The starting design was a 70-residue helical minibinder set against the ribosomal silencing factor RsfS from Clostridium sp. 'deep sea'.

Target sequence: MLQIKERALKAIEYAQEKKANRPVLMDLRKLTAMTDYFVILSATNTKQVEAIAEHISKSFKDNDELLATTIERDKECNWILLDYADFIVHVFNDKARDYYDLERLWSDAEITEVL

Starting binder sequence: QESVEELFKGKEGLPYSTLRRIMAPAVDKVMRQAGNDDEEEFERLLEEALREIVKGKKPDEALKEVARRQ

The two are predicted to dock like this:
Amino acid sequence: MLQIKERALKAIEYAQEKKANRPVLMDLRKLTAMTDYFVILSATNTKQVEAIAEHISKSFKDNDELLATTIERDKECNWILLDYADFIVHVFNDKARDYYDLERLWSDAEITEVL
Amino acid sequence: QESVEELFKGKEGLPYSTLRRIMAPAVDKVMRQAGNDDEEEFERLLEEALREIVKGKKPDEALKEVARRQ
């Protein structure tokens, strides 16, 4: 059984298979009870945002028997949220990522940039 | 007096439920750091932050405004 951090990192691996941009892992464990980690990812257009989110969801389902408890999206897919309870995956269009800037909203979080 | 949720109708790229989910724990953290556990004030401050965001303020800037009010 994978630890929570390892599952969150696996979300990044799945996203990178679809060429997600600028993946980061944010550690929220000391800051809020909402979740343990955010995974933040971006893409250059909304079709790619949707493709990345779908690939993550399908890969977790097929390979890890893990389903998101909630998936939220705006109509245009500028921001898709996959809630896995212990971690939350955010897939943004590049402009939306820079605008909402969840990294700054949680500036006290430990951030790991993943290459 | 229009609710915050009604103000989000038609806004592209910013669903109310998603933003509320993200902002609520952030507002809670700011209030707890100031020693403030007033649940009614929490709801008022969260609603005001969401109103500012729908008007175009970035979430981080809206959170800073909540902090200034402590």

All structures and binding outcomes described here came from computation, with nothing measured in an experiment.

The binder's second helix formed most of the interface. Its early turns met the target's acidic E72 and D83 and aromatic W79, while its later turns lay against the target's hydrophobic L31, M34, L105 and W106. Alongside it, the start of helix 4 and the preceding loop rested on a helical patch of the target that included Y99, Y100, R104 and L105.

## Mutant 1: L14W and K58F

Two binder loop residues became aromatic: L14, which lay against target W79 and Y100, and K58, which touched Y99. Computed binding went down. The binder shifted, with W14 meeting target E72, R73, W79 and L81, and F58 meeting Y100. Binder T18 lost a hydrogen bond to target E72, and binder M23 left L105. Accommodating the rings may have cost more than they added, though neither change was tested alone.

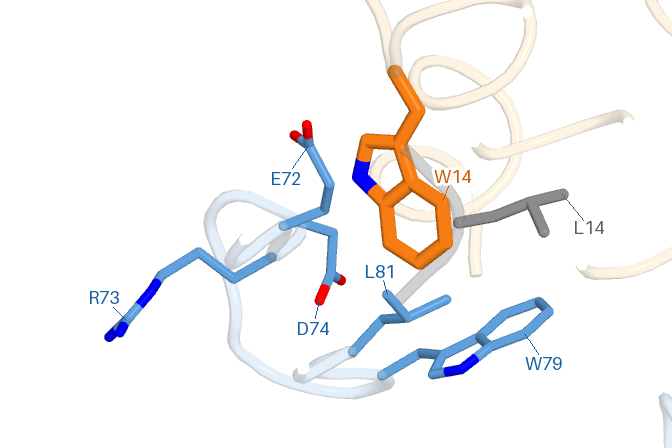
L14W near target E72, R73, W79 and L81 (blue), with the old side chain gray, the new one orange and the old binder overlaid on the new pose. In every panel, a dashed line is a polar contact in that particular model; some don't hold up in repeat predictions, and the text doesn't count them.

## Mutant 2: K29R and R44E

Binder K29, on helix 2, touched target L31 and W106 and formed a salt bridge with D108; R44, on helix 3, had no lasting target contact. With both changed, computed binding stayed about level. R29 kept lysine's partners and added a hydrogen bond to the target's L31 backbone, so the two positive side chains seemed to do much the same job.

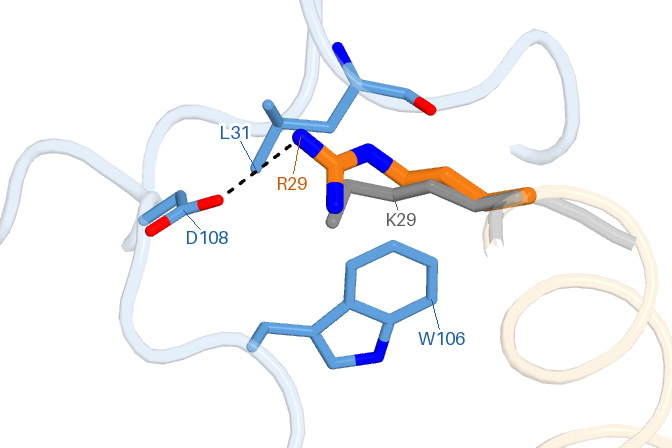
K29R beside target L31, W106 and D108.

## Mutant 3: A26S

This change added a hydroxyl to binder A26, whose methyl group sat against target L105 and W106 from helix 2. Computed binding fell. Serine only grazed those residues, and its polar group was probably ill suited to a hydrophobic spot that offered little in exchange for shedding water.

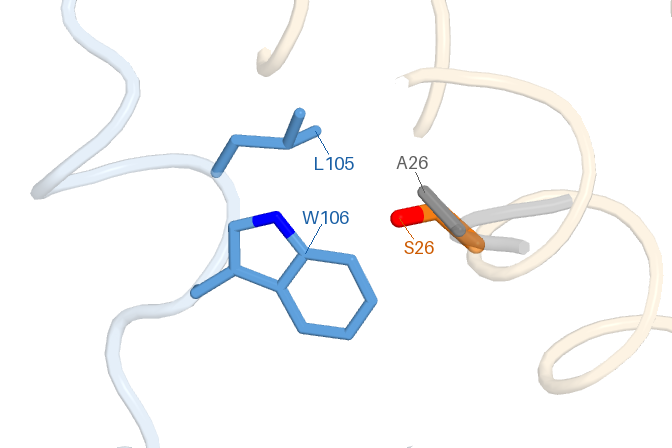
A26S next to target L105 and W106.

## Mutant 4: P59V

Valine replaced binder P59, which rested on target Y100 at the start of helix 4. Computed binding went down. V59 touched both Y100 and L105, so lost packing was no explanation. Binder D60 now lay near the similarly negative target D101, a possible source of repulsion.

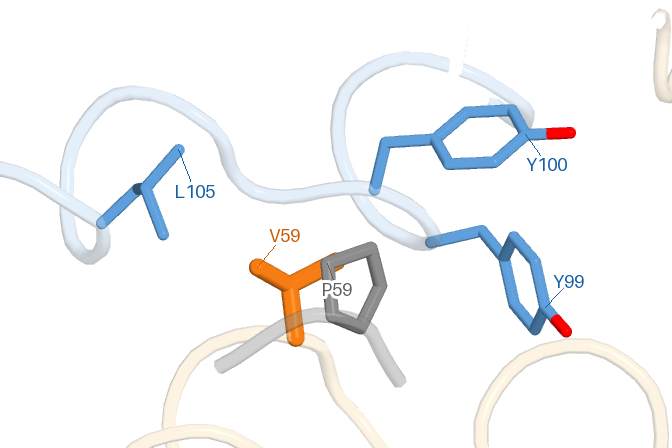
P59V among target Y99, Y100 and L105.

## Mutant 5: P59L

The same proline over target Y100 next became leucine. This left computed binding essentially unchanged. L59 still lay on Y100, while binder R21 gained contacts with target T70 and L81 and binder G56 lost its backbone hydrogen bond to Y99. These gains and losses may have offset each other.

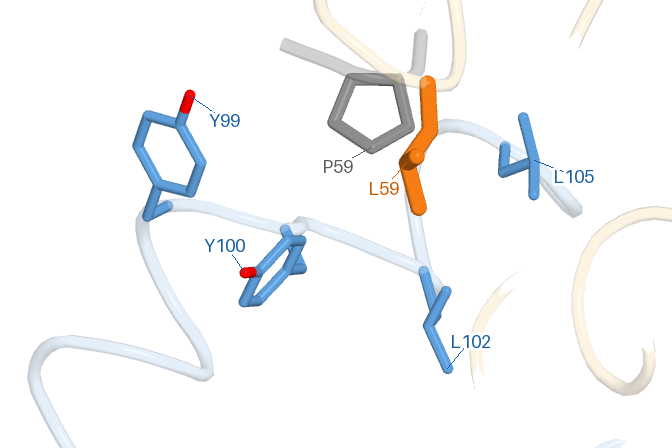
P59L with target Y99, Y100, L102 and L105.

## Mutant 6: L14K and P25R

Positive side chains replaced binder L14, in the loop touching target W79 and Y100, and P25, on helix 2 against target M34 and W106. Computed binding dropped sharply, and the binder could not be placed reliably. Putting charges against hydrophobic surfaces was a plausible cause, but the blame could not be divided between the changes.

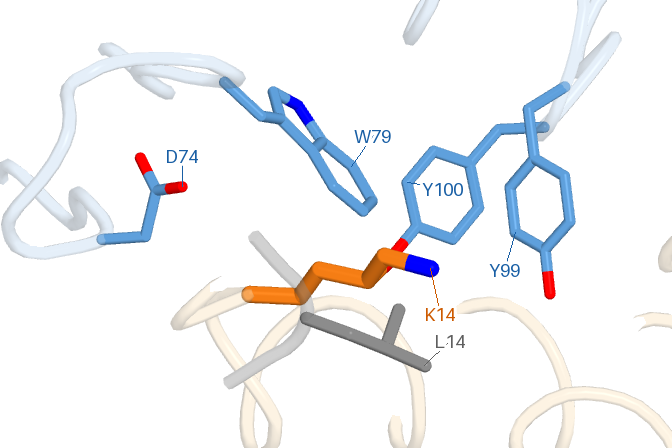
L14K with target D74, W79, Y99 and Y100.

## Mutant 7: E12M and K58E

In the binder's loops, E12 sat near the like charge of target E76, and K58 leaned on target Y99. Changing both sent computed binding down. M12 reached target A96 and Y100, whereas E58 found no stable partner. Losing the Y99 contact may have outweighed any relief from repulsion. The starting sequence remained the best design so far.

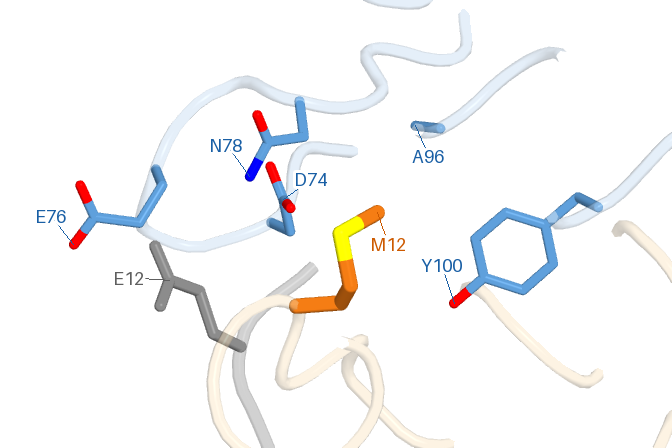
E12M near target E76, A96 and Y100.

## Mutant 8: R21K and E65I

Binder R21, on helix 2, formed salt bridges with target E72 and D83, while E65, on helix 4, made no regular contact. Computed binding went up, and this mutant became the best design so far.

K21 kept the D83 bridge, hydrogen-bonded to target T70 and lay along E72 and L81. The binder also resettled, bringing its I22 to target L102, its A24 to M34 and its P25 into a backbone hydrogen bond with T32, although some earlier contacts disappeared. The slimmer lysine may have let the helix seat better. I65 still had no steady partner, but its effect was not isolated, and both changes were carried forward.

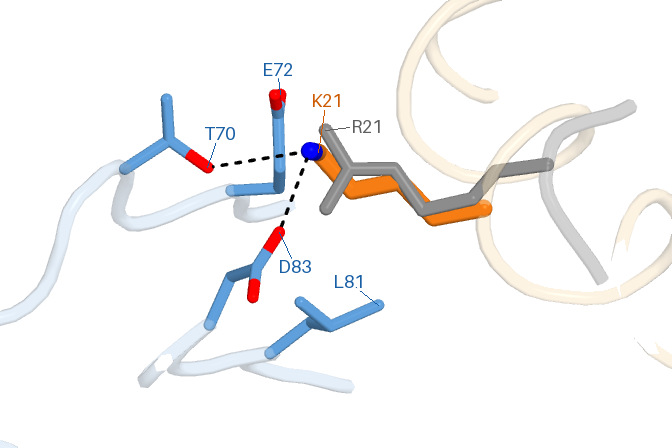
R21K among target T70, E72, L81 and D83.

## Mutant 9: I22F

Phenylalanine took the place of binder I22, which pressed on target W79 and L102 from helix 2. Computed binding went down steeply. F22 retained both partners and also reached target L105, so the contacts alone did not explain the loss. The rigid ring was probably too bulky for this central site.

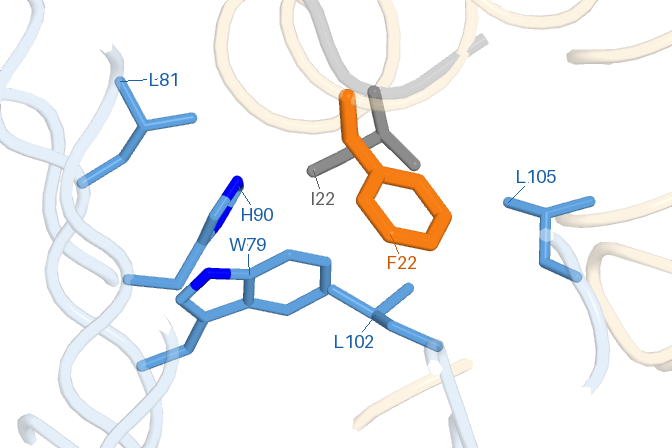
I22F surrounded by target W79, L81, H90, L102 and L105.

## Mutant 10: P25N and P59K

Two binder prolines became polar residues: P25, now against target T32, M34 and W106, and P59, now against Y100 and L105. A large fall in computed binding followed, with no trustworthy arrangement of the complex. Both changes removed a compact, rigid, nonpolar ring, so lost packing or altered helix geometry at either site could have been responsible.

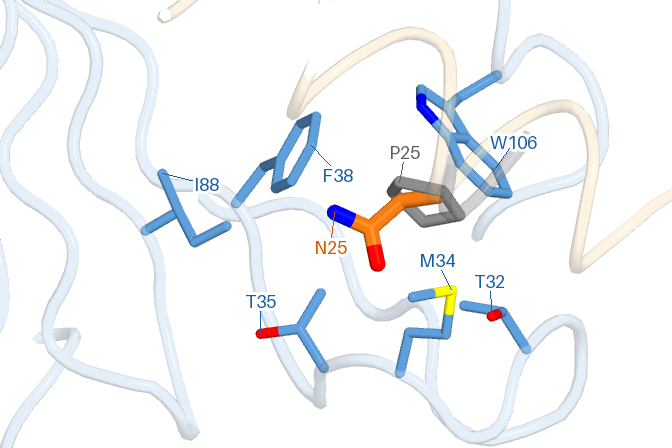
P25N, overlaid on the earlier design's pose, near target T32, M34, F38 and W106.

## Mutant 11: I22V

This change trimmed one carbon from binder I22, the residue against target W79 and L102. Computed binding rose, and V22 joined the best design so far. Valine kept both partners, while binder T18 reached target L81 and binder L19 reached W79 and Y100, though binder L14 left W79. Together with I22F, this suggested that a smaller side chain here let its neighbors settle onto the target.

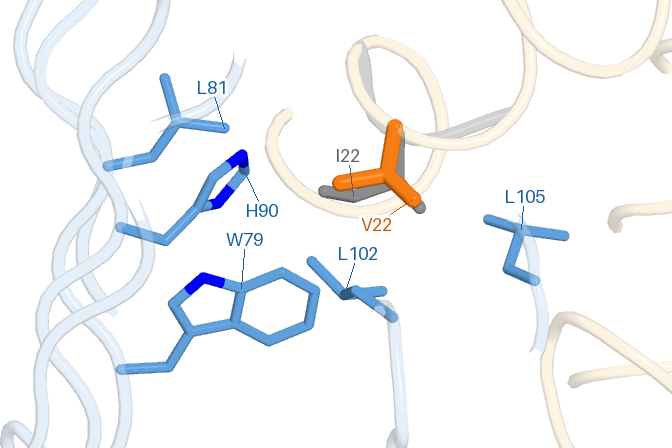
I22V amid target W79, L81, H90, L102 and L105.

## Mutant 12: K29R

Arginine, this time alone, replaced binder K29, which still touched target L31 and W106 and paired with D108. Computed binding held roughly steady. R29 kept the packing but exchanged the salt bridge for a hydrogen bond to the target's L105 backbone. Either the trade was even or neither interaction mattered much.

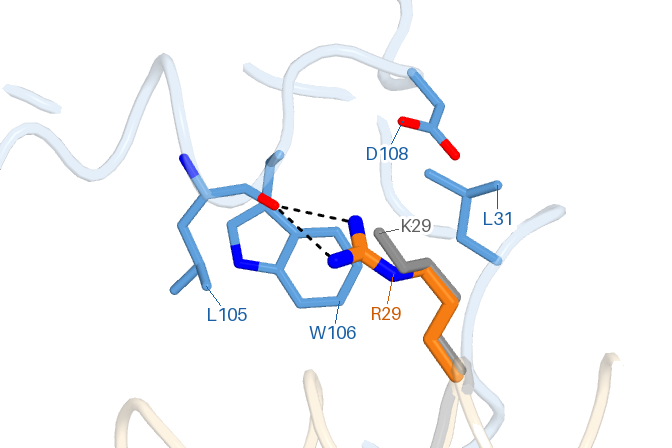
K29R with target L31, L105, W106 and D108.

## Mutant 13: D60A

Binder D60, on helix 4, lay against target R104 and L105 before being shortened to alanine. Computed binding hardly moved. A60 kept only the R104 contact, which suggested that the aspartate's negative charge had contributed little despite the nearby arginine.

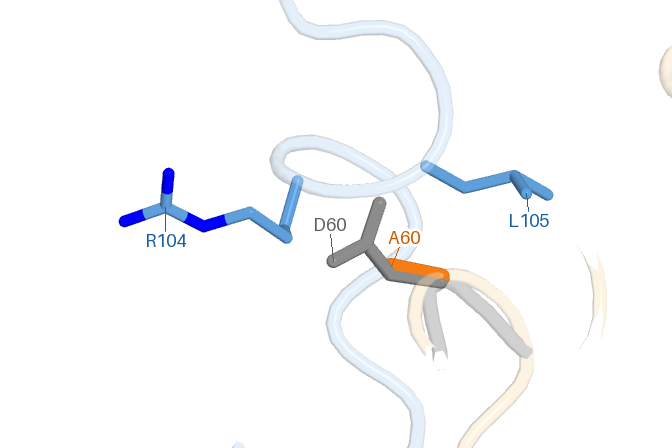
D60A beside target R104 and L105.

## Mutant 14: K29G

Glycine removed the binder side chain that reached target L31, W106 and D108. Computed binding remained about the same. G29 merely brushed target L31 and T32, and the salt bridge was gone. Since lysine, arginine and glycine fared alike, this position probably added little net binding in the model, perhaps because water competed for its charged contact.

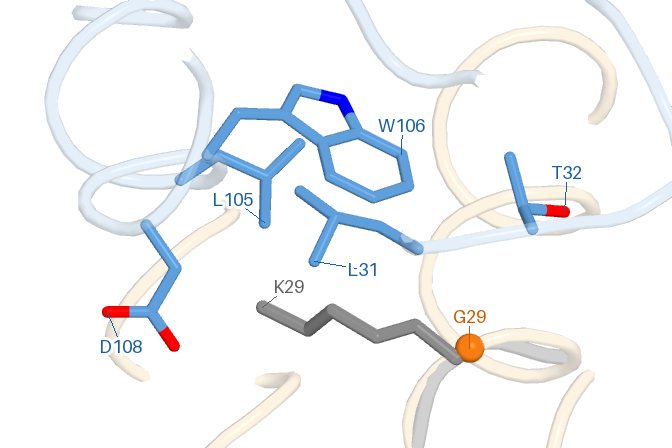
K29G near target L31, T32, W106 and D108.

## Mutant 15: V22I and Q33E

On binder helix 2, V22, against target W79 and L102, reverted to isoleucine, and Q33, which skimmed target D108, became glutamate. Computed binding declined. Binder L19 lost target W79 and Y100, and E33 put a negative charge near D108. The earlier comparison of valine and isoleucine made the reversal a likely contributor, and repulsion may have added to it.

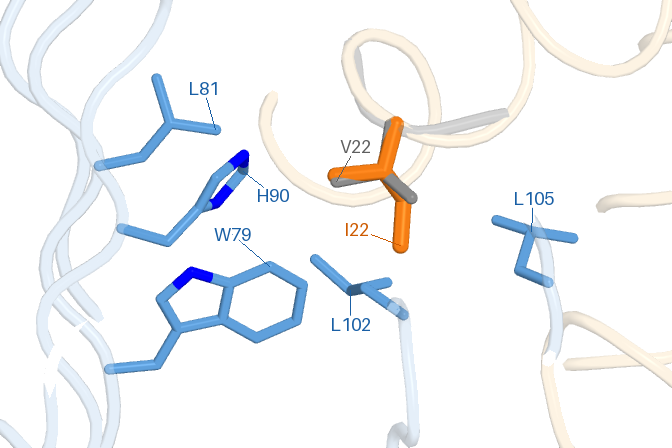
V22I among target W79, L81, H90, L102 and L105.

## Mutant 16: L19W

Binder L19, on helix 2 against target W79 and Y100, was enlarged to tryptophan. There was no clear difference in computed binding. W19 kept both partners and binder L14 gained contacts, but binder T18, K21 and V22 lost their packing with target W79, E72 and L102, respectively. The larger ring appeared simply to redistribute contact.

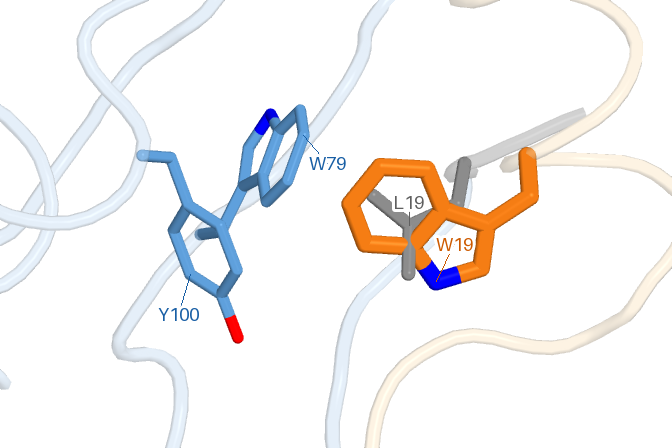
L19W next to target W79 and Y100.

## Mutant 17: T18N

Asparagine replaced binder T18, which touched target W79 and L81 early in helix 2. Computed binding went up, making this the best design so far. N18 kept those contacts, added target E72 and hydrogen-bonded to the backbone of W79. Its amide likely reached a backbone partner that threonine's shorter side chain could not.

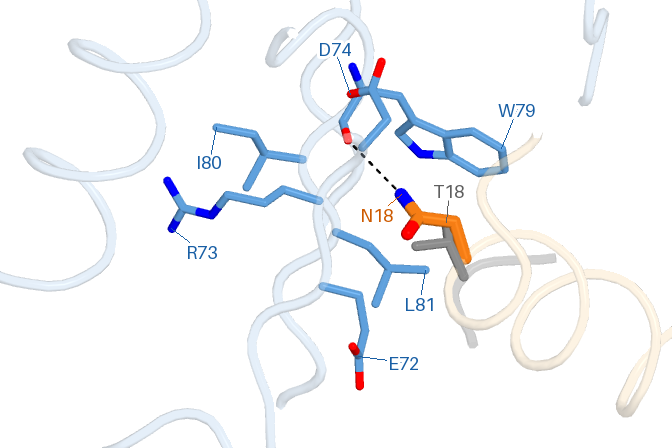
T18N with target E72, W79, I80 and L81.

## Mutant 18: P59I

Binder P59, still resting on target Y100 and L105, became isoleucine. Computed binding stayed about where it was, and proline was retained. I59 touched the same residues, so its extra bulk apparently offered no advantage.

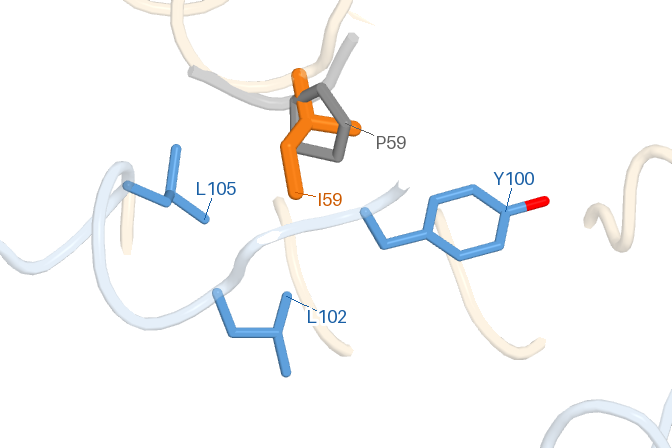
P59I beside target Y100, L102 and L105.

The best design overall was mutant 17, which carried T18N, R21K, I22V and E65I. Its computed binding was far above that of the start, and its interface was predicted with confidence.

Final binder sequence: QESVEELFKGKEGLPYSNLRKVMAPAVDKVMRQAGNDDEEEFERLLEEALREIVKGKKPDEALKIVARRQ

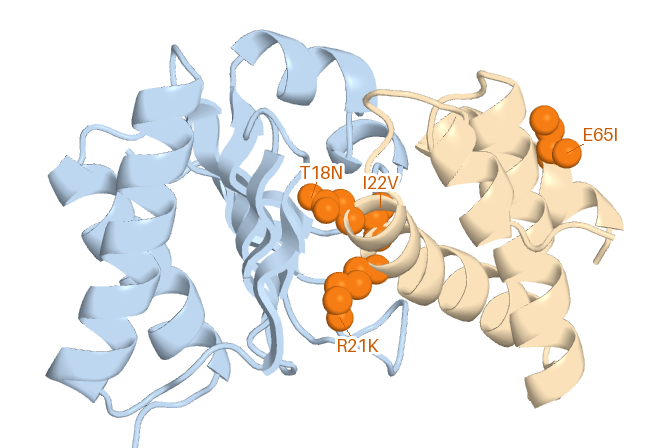
The final complex, with the target pale blue, the binder pale orange and the side chains that differ from the start as orange spheres.

Against this target, the predictions favored a closely seated helix 2. At binder position 18 they preferred asparagine, which reached the target's W79 backbone. At 22 they preferred a small hydrophobic side chain against target W79 and L102, with valine ahead of isoleucine and phenylalanine far behind. Lysine at 21 suited target T70, L81 and D83, though it was only introduced together with E65I. Compact, nonpolar P25 and A26 covered the target surface around M34, L105 and W106, and nothing tried at binder position 59 surpassed proline. Positions 19, 29 and 60 tolerated the changes tried without benefit.

The predictions argued against bulk at 22 and a hydroxyl at 26. Less certainly, because the changes came in pairs, they also argued against polar or charged replacements for binder P25, against replacing binder L14 or K58, and against an acidic residue near target D108.